The target is an SsuA/THI5-like domain-containing protein.

Target sequence: MTRRQWLAGSALALALPTRPAWALETIRQGFQTNIWGMPTYYLLKSGLLEKRGIKFEEFAVPSGNLTMQQMVARQVDLGTYAGQSFIIGHDKGGLVAIAQIETVGKTAQVVTRKDLNLTKVSELKGGLKVANQTGSSVGNIFVDVIAPAAGLKKGDFQEVRMDVNNMVAAMAAKTVDAMVNVEPYNSIAVAEGIGTSIMDFSQVDKIPVFMAATPDFVDKSPETVIAYLKCWQEVARDFKDNPGKVADVIYAFFTSKGYAMSRERRRRFPPSPTGRKHCGRTCGRRRVREAARGRHCRA

Starting binder sequence: MSEYRIFETRVPIDSPVAEILAAMRELAREARASGLPFRGVRLFLNLSEEGIPRDPVSDEDGGEPYLVFIIEPRR

Predicted complex (target, then binder):
């Protein structure tokens, strides 16, 4: 840089008005269109980001593993997904957790057709058709943990691959006999007399959900990330102190997607913020610290 | 053999952004002064369990949520 260029640049910088507050980056925010993504949806509708000058774009997808894939591809900056996808997203895209925002094990359930009168997972034996979203955290827990614990071997049931948002219709049409699904779909099936919930996943896994970020976005604007995280403290207060307001926003989302929501269904699945304890299996402090610290910590 | 060290500090989430950034820069300066390679800074919000629960494993007495960040040495 020449002396003339330095002086001209300095004079222009000094002549400009006082430096504005730091410009925050626009967030490309991913979230799931099931109950697990609803704390994030609430954040986006709350006005909290706007109050802090944070602009955002929404990237709604049916499941967290799809959000994780969009983040690995750098199409999305921030997104939510469950702990199993955290390991994959870290390995494939260097994705890092910036918060644990909820535990969702109670929202994940095995729901069987009501007319079959099943009460146990072991009763899926005999080639019953089980709708499952392959590669999802819920789907993996069912195949790797729940089915084996119930004595089911590969081939004892027929896994029918489909997205979670299609499973209630398949149950109603009797093209599957059970579904491995999340809220609100479990409650819809039960309330409409289509299905019976025979267990929830909190019995085996609390299923922590993380807010993940690309490392590139965190490095580019830690200011934006910090301001964003401050909004999550306010979301947590609203979930605790204003659950009716939160429920109304979430209800409006599912109504806008064509789901009819009764007041009973709204009460059955009120928002479930992060629990007091992390899951005792693969979630909890260790997984969170490993995400924050990377793979290995040694002195 | 390379020596790894994890640098960690805790700042209340309610602190002004400038103070949180200053704590991050100070941690980075400390890590750089160690002479060890590092990859960068990790930001992590420890949220309360009752709306968002407090992290129960910290040895430090924490009445407030913390923004925990870690600088990992480069391998």
């Amino acid at each position: 840089m020449t002396r003339r260029q330095w002086l001209a640049g300095s004079a222009l910088a000094l002549a400009l008005p006082t430096r504005p507050a730091w410009a925050l980056e626009t967030i490309r925010q991913g979230f799931q269109t099931n109950i697990w993504g609803m704390p994030t949806y609430y954040l986006l509708k709350s006005g909290l980001l706007e109050k802090r000058g944070i602009k955002f774009e929404e990237f709604a997808v049916p499941s967290g593993n799809l959000t994780m894939q969009q983040m690995v591809a750098r199409q999305v900056d921030l997104g939510t997904y469950a702990g199993q996808s955290f390991i994959i997203g870290h390995d494939k895209g260097g994705l890092v957790a910036i918060a644990q925002i909820e535990t969702v094990g109670k929202t994940a359930q095995v729901v069987t057709r009501k007319d079959l009168n099943l009460t146990k997972v072991s009763e899926l034996k005999g080639g019953l058709k089980v709708a499952n979203q392959t590669g999802s955290s819920v789907g993996n827990i069912f195949v790797d943990v729940i089915a084996p614990a119930a004595g089911l071997k590969k081939g004892d049931f027929q896994e029918v691959r489909m997205d979670v948002n299609n499973m209630v219709a398949a149950m109603a049409a009797k093209t599957v006999d059970a579904m491995v699904n999340v809220e609100p779909y479990n409650s819809i099936a039960v309330a409409e007399g289509i299905g019976t919930s025979i267990m929830d996943f909190s019995q085996v896994d609390k299923i922590p959900v993380f807010m993940a970020a690309t490392p590139d976005f965190v490095d580019k604007s830690p200011e934006t990330v910090i301001a964003y995280l401050k909004c999550w403290q306010e979301v947590a207060r609203d979930f605790k102190d204003n659950p009716g307001k939160v429920a109304d926003v979430i209800y409006a989302f599912f109504t806008s997607k064509g789901y009819a929501m009764s007041r009973e269904r709204r009460r059955r699945f009120p928002p479930s913020p992060t629990g007091r304890k992390h899951c005792g299996r693969t979630c909890g402090r260790r997984r969170v610290r490993e995400a924050a610290r990377g793979r290995h910590c040694r002195a | 053999m390379s020596e790894y060290r994890i640098f960690e500090t805790r700042v209340p989430i309610d602190s002004p952004v400038a103070e949180i950034l200053a704590a991050m820069r100070e941690l980075a300066r400390e890590a750089r002064a160690s002479g060890l390679p590092f990859r960068g800074v990790r930001l992590f919000l420890n949220l309360s369990e009752e709306g968002i629960p407090r992290d129960p494993v910290s040895d430090e007495d924490g009445g407030e949520p913390y923004l925990v960040f870690i600088i990992e040495p480069r391998r």

Every structure and every effect on binding described here comes from computation rather than experiment.

## Round 1: position 13

The binder's loop residue I13 rests against target K230 and makes a backbone hydrogen bond to it. What follows from I to T at position 13?

The variant ranks lower, so the starting design remains the incumbent. No reliable placement is predicted for it. Threonine is smaller and more polar, and probably covers the lysine's hydrocarbon stem less well.

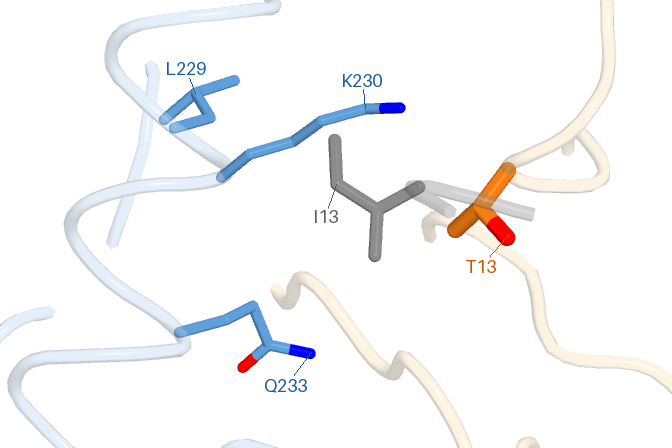
I to T at position 13 near target L229, K230 and Q233, with the old side chain gray, the new one orange and target residues blue. Throughout, dashed lines are the polar contacts of just the one model drawn; the text follows the consensus of the predictions, so the two can differ.

## Round 2: position 15

In the same loop, S15 makes a backbone hydrogen bond to target K230. How does S to L at position 15 fare?

It ranks higher and becomes the incumbent. L15 keeps the backbone bond, and the binder shifts on the target. Leucine may favor a more suitable loop shape, though no new contact explains the gain.

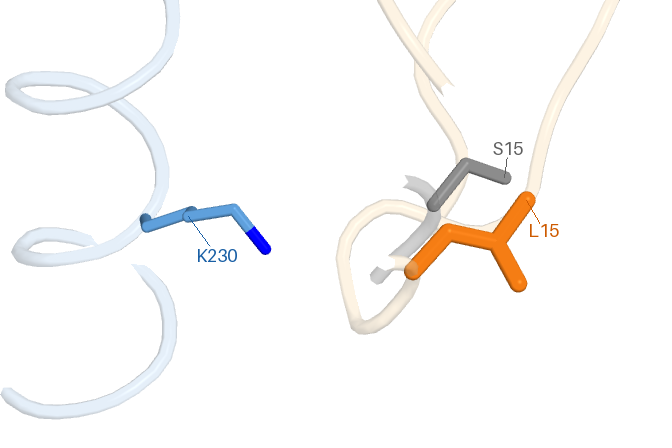
S to L at position 15, beside target K230.

## Round 3: position 14

Loop residue D14 only grazes target K230 and Q233. What does D to E at position 14 do?

The ranking is essentially unchanged, and the incumbent stays. The longer E14 hydrogen-bonds to target Q233, while binder I70 meets target A292 and binder E72 forms a salt bridge with target R295. These additions apparently bring little net benefit.

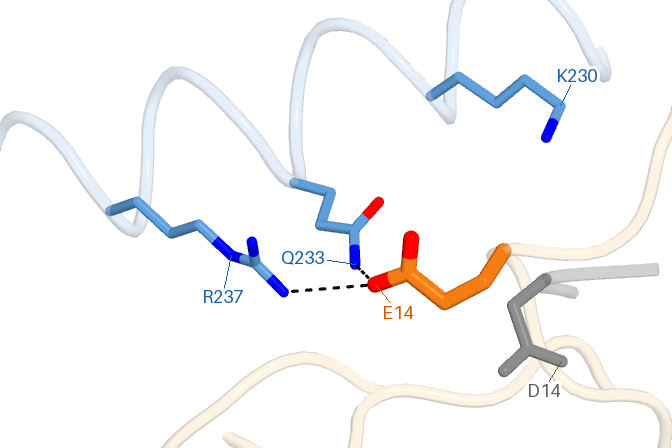
D to E at position 14, with target K230, Q233 and R237.

## Round 4: position 13

Binder I13 still lies against target K230, with its backbone hydrogen bond intact. What about I to D at position 13?

This design ranks far lower and cannot be placed with confidence. A negative charge near lysine might look attractive, but the threonine and aspartate results together suggest that this site needs nonpolar bulk.

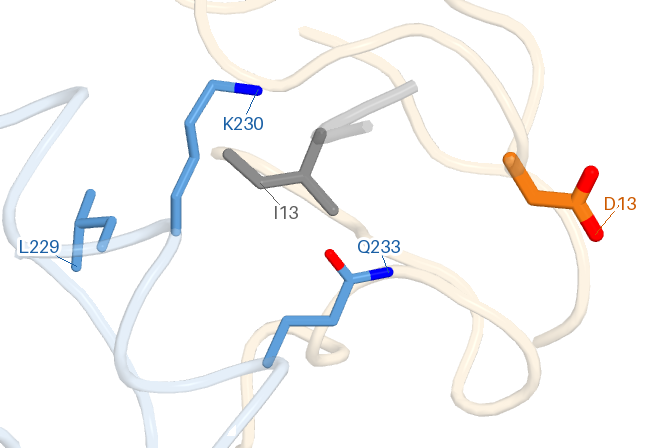
I to D at position 13, laid onto the earlier design's pose, with target L229, K230 and Q233.

## Round 5: position 55

The binder's loop residue D55 has no lasting contact with the target. Does D to P at position 55 matter?

It does: the variant ranks lower. Proline makes no steady contact either, but the binder moves, bringing its V17 against target E223 and taking its I52 off target A236. Proline's restricted backbone may reshape the loop.

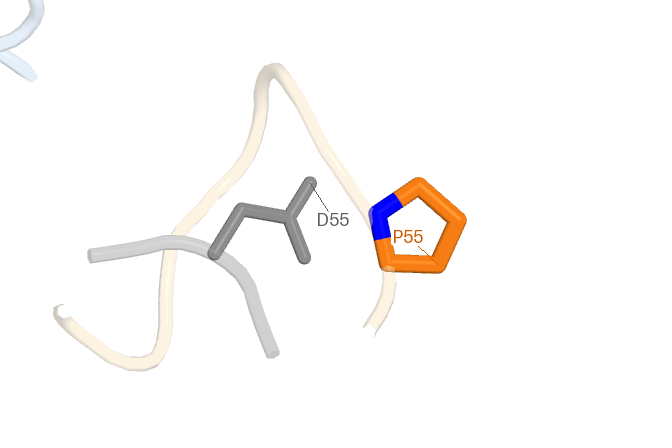
D to P at position 55, with the old binder laid onto the new pose and no target residue close enough to draw.

## Round 6: position 20

I20, in the binder's first helix, sits against target I226. What comes of I to R at position 20?

The result ranks far lower, with no dependable pose. Replacing half of an isoleucine pair with a long, charged side chain probably disrupts a hydrophobic contact, since charge is costly to remove from water.

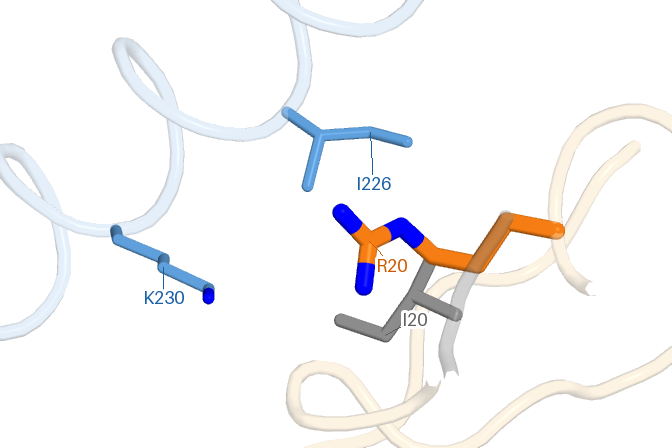
I to R at position 20, near target I226 and K230.

## Round 7: position 45

On the binder's second strand, L45 pairs its backbone with target I98 and touches target L229. How does L to F at position 45 compare?

It ranks lower. F45 keeps both contacts and adds a backbone bond to target Q100, but the pose shifts and, despite other gains, binder M24 leaves target P222. The ring may be too bulky to fit without displacing the binder.

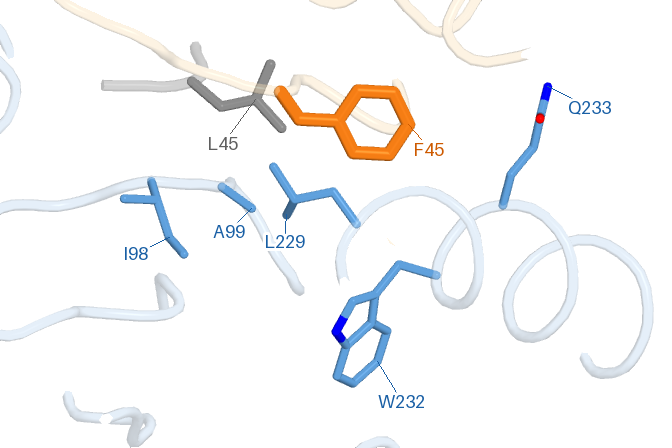
L to F at position 45, with target I98, L229 and W232.

## Round 8: position 13

Binder I13 meets target K230 through both packing and a backbone hydrogen bond. Where does I to V at position 13 land?

Lower than the incumbent. V13 keeps both interactions and also touches target Q233 in a shifted pose. Valine's nonpolar character seems enough to preserve a defined pose, while isoleucine's extra carbon may give the better fit.

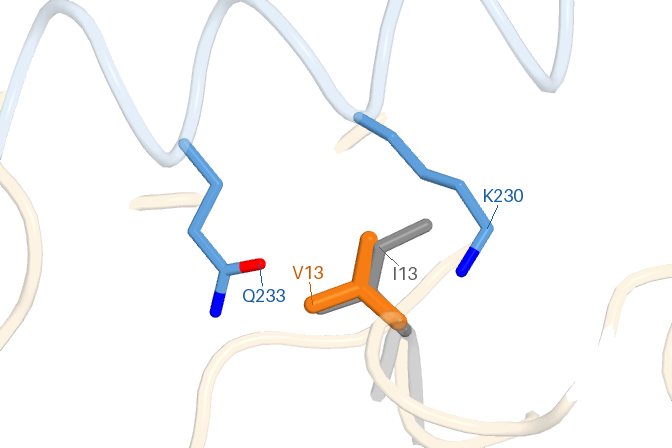
I to V at position 13, with target K230 and Q233 and the old binder laid onto the new pose.

## Round 9: position 25

R25, in the binder's first helix, brushes target E223. What is the effect of R to M at position 25?

The design ranks lower. M25 contacts target L16 as the pose changes, and binder E49 gains a backbone hydrogen bond to target Q100. Losing a positive charge near the target's glutamate may outweigh both.

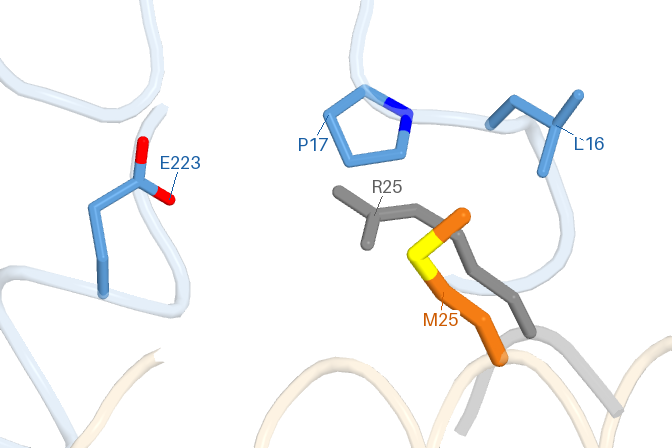
R to M at position 25, near target L16, P17 and E223.

## Round 10: position 45

Binder L45 holds its backbone pairing with target I98 and its contact with target L229. What happens with L to V at position 45?

The variant ranks far lower, and its position on the target is uncertain. Valine generally suits strands, but may be too short here. With phenylalanine also ranking lower, the site appears to select for leucine's size and shape.

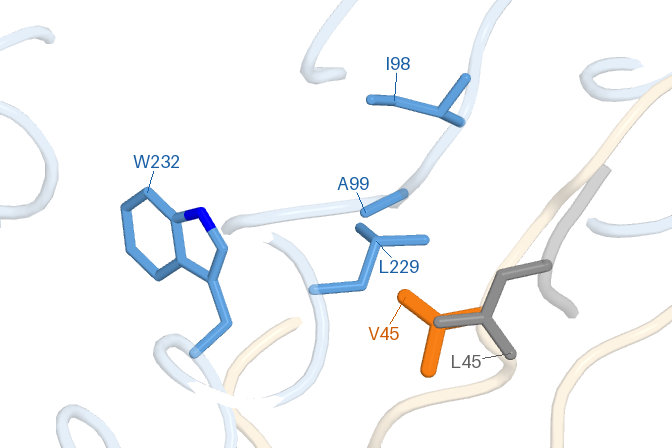
L to V at position 45, with target I98, L229 and W232.

## Round 11: position 40

G40, in a binder loop, scarcely reaches target D219. How does G to Y at position 40 turn out?

It ranks lower. Y40 leans on target S10, and in the altered pose binder E49 and E50 gain backbone bonds to target Q100 and T103, respectively. These contacts do not explain the drop; perhaps the loop needs glycine's flexibility.

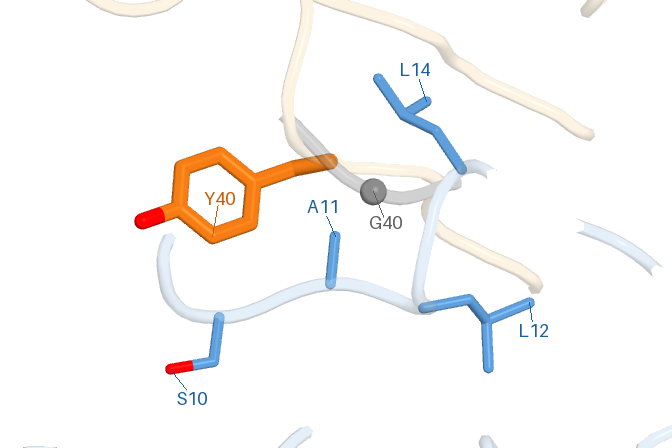
G to Y at position 40, with target S10, A11, L12 and L14 and the old binder laid onto the new pose.

## Round 12: position 43

The binder's second strand sets L43 against target V225. What follows from L to A at position 43?

A lower rank. A43 only skims target A97 and I98, and the binder repositions. New polar contacts elsewhere, including a salt bridge from binder D14 to target R237, apparently cannot replace the lost hydrophobic packing.

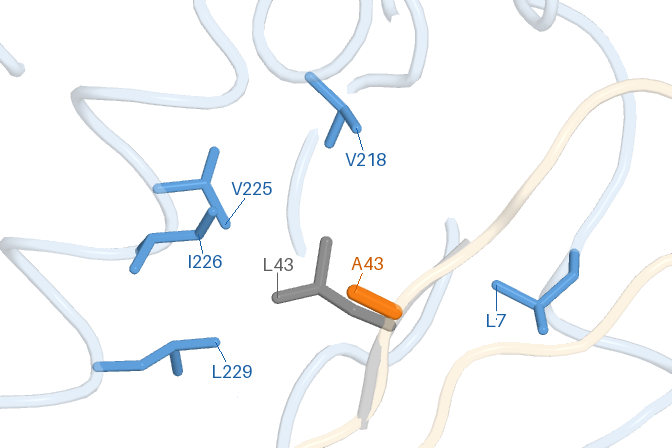
L to A at position 43, near target V225, I226 and L229.

## Round 13: position 17

V17, in the binder's first helix, touches target I226 and K230. What does V to E at position 17 bring?

The variant ranks far higher and becomes the incumbent, carrying L15 with it. E17 forms a salt bridge with target R52 while still lying against K230. As the pose adjusts, binder N46 meets target V288, binder L47 meets target A236, and binder E49 makes a backbone bond to target Q100. Glutamate probably suits this positively charged spot, and the new seating may add to the benefit.

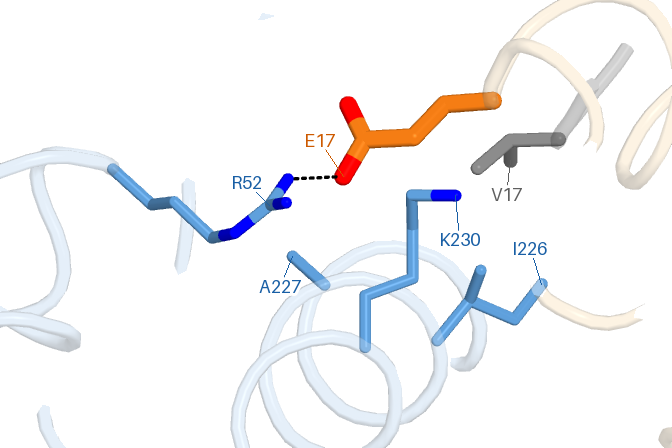
V to E at position 17, with target R52, I226 and K230.

## Round 14: position 32

Farther along that helix, R32 makes no consistent target contact. How does R to E at position 32 fare?

It ranks far lower than the new incumbent. E32 also lacks a steady partner, yet the pose shifts, separating binder R54 from target P271 and binder V68 from target V288. The cause is unclear, though reversing the charge may disturb the binder's own electrostatics.

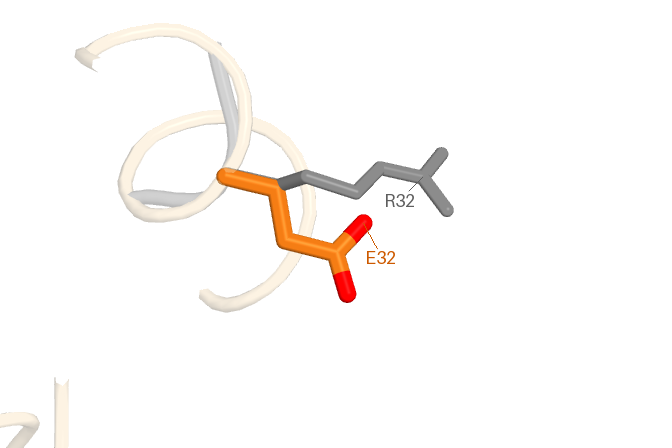
R to E at position 32, with the old binder laid onto the new pose and no target residue near enough to draw.

## Round 15: position 53

Binder loop residue P53 lightly touches target A236, F239 and K240. What results from P to D at position 53?

The design ranks lower. D53 instead grazes target T103, S272 and P273. Binder E50 loses its backbone pairing with target T103 and its salt bridge to target K206, and binder N46 leaves target V288. Proline's rigidity probably helps position these neighbors.

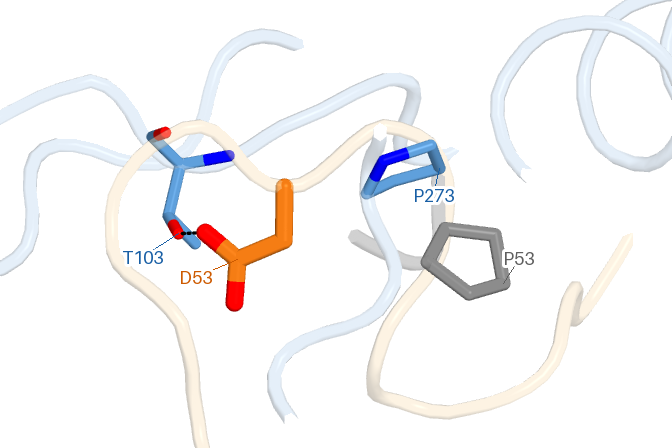
P to D at position 53, with target T103 and P273 and the old binder laid onto the new pose.

## Round 16: position 50

In that loop, E50 lies against target T103, makes backbone hydrogen bonds with it and forms a salt bridge with target K206. What does E to D at position 50 change?

The variant ranks lower. D50 holds no steady contact, and binder N46 and R54 lose their packing against target V288 and P271. Since the charge is unchanged, shorter reach is a likely cause.

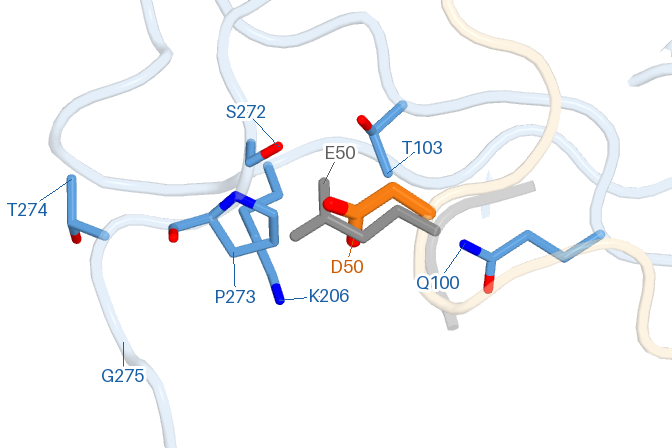
E to D at position 50, near target Q100, T103 and K206.

## Round 17: position 17

The binder's helix residue E17 pairs its charge with target R52 and rests on target K230. How does E to F at position 17 compare?

It ranks lower, and the incumbent stands. F17 contacts target W22, E223, I226 and A227, but the salt bridge is gone and binder L21 comes off target I226. Charge pairing appears to be worth more here than broader nonpolar contact.

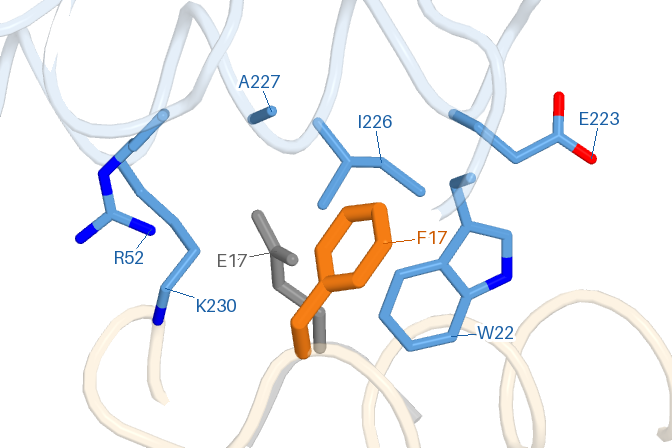
E to F at position 17, with target W22, R52, I226 and K230.

## What the predictions favor

The best design combines S to L at position 15 with V to E at position 17, and ranks far higher than the start.

Final binder sequence: MSEYRIFETRVPIDLPEAEILAAMRELAREARASGLPFRGVRLFLNLSEEGIPRDPVSDEDGGEPYLVFIIEPRR

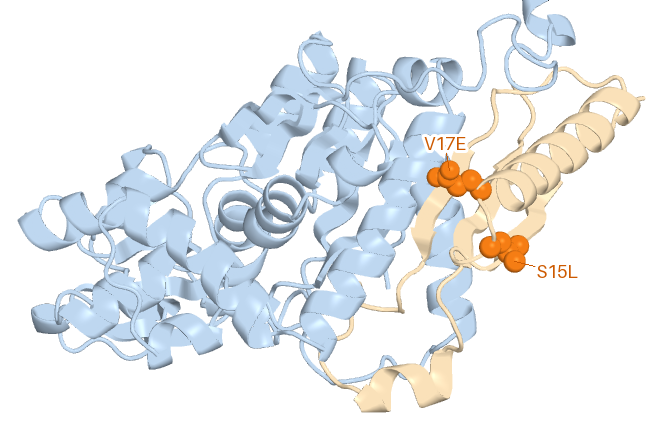
The final complex, with the target pale blue, the binder pale orange and the changed side chains, L15 and E17, as orange spheres.

The confidently predicted interface has a hydrophobic center. Binder I20, L21 and M24 cover target P222, E223 and I226, while binder L43 and L45 meet target V225 and L229. L45 also pairs its backbone with target I98, and binder F44 and I52 make broad contacts, although neither is tested by an edit. The predictions favor well-fitted aliphatic side chains: isoleucine at positions 13 and 20, and leucine at 15, 43 and 45.

Around that center, they favor glutamate at 17 for target R52, glutamate at 50 for target K206, and arginine at 25, which forms a salt bridge with target E223 in the final model.

They disfavor polar replacements at 13 and 20, smaller side chains at 13, 43 and 50, and resizing position 45 in either direction. They also favor keeping binder R32, G40, P53 and D55, whose replacements rank lower even though these residues have little or no direct contact with the target.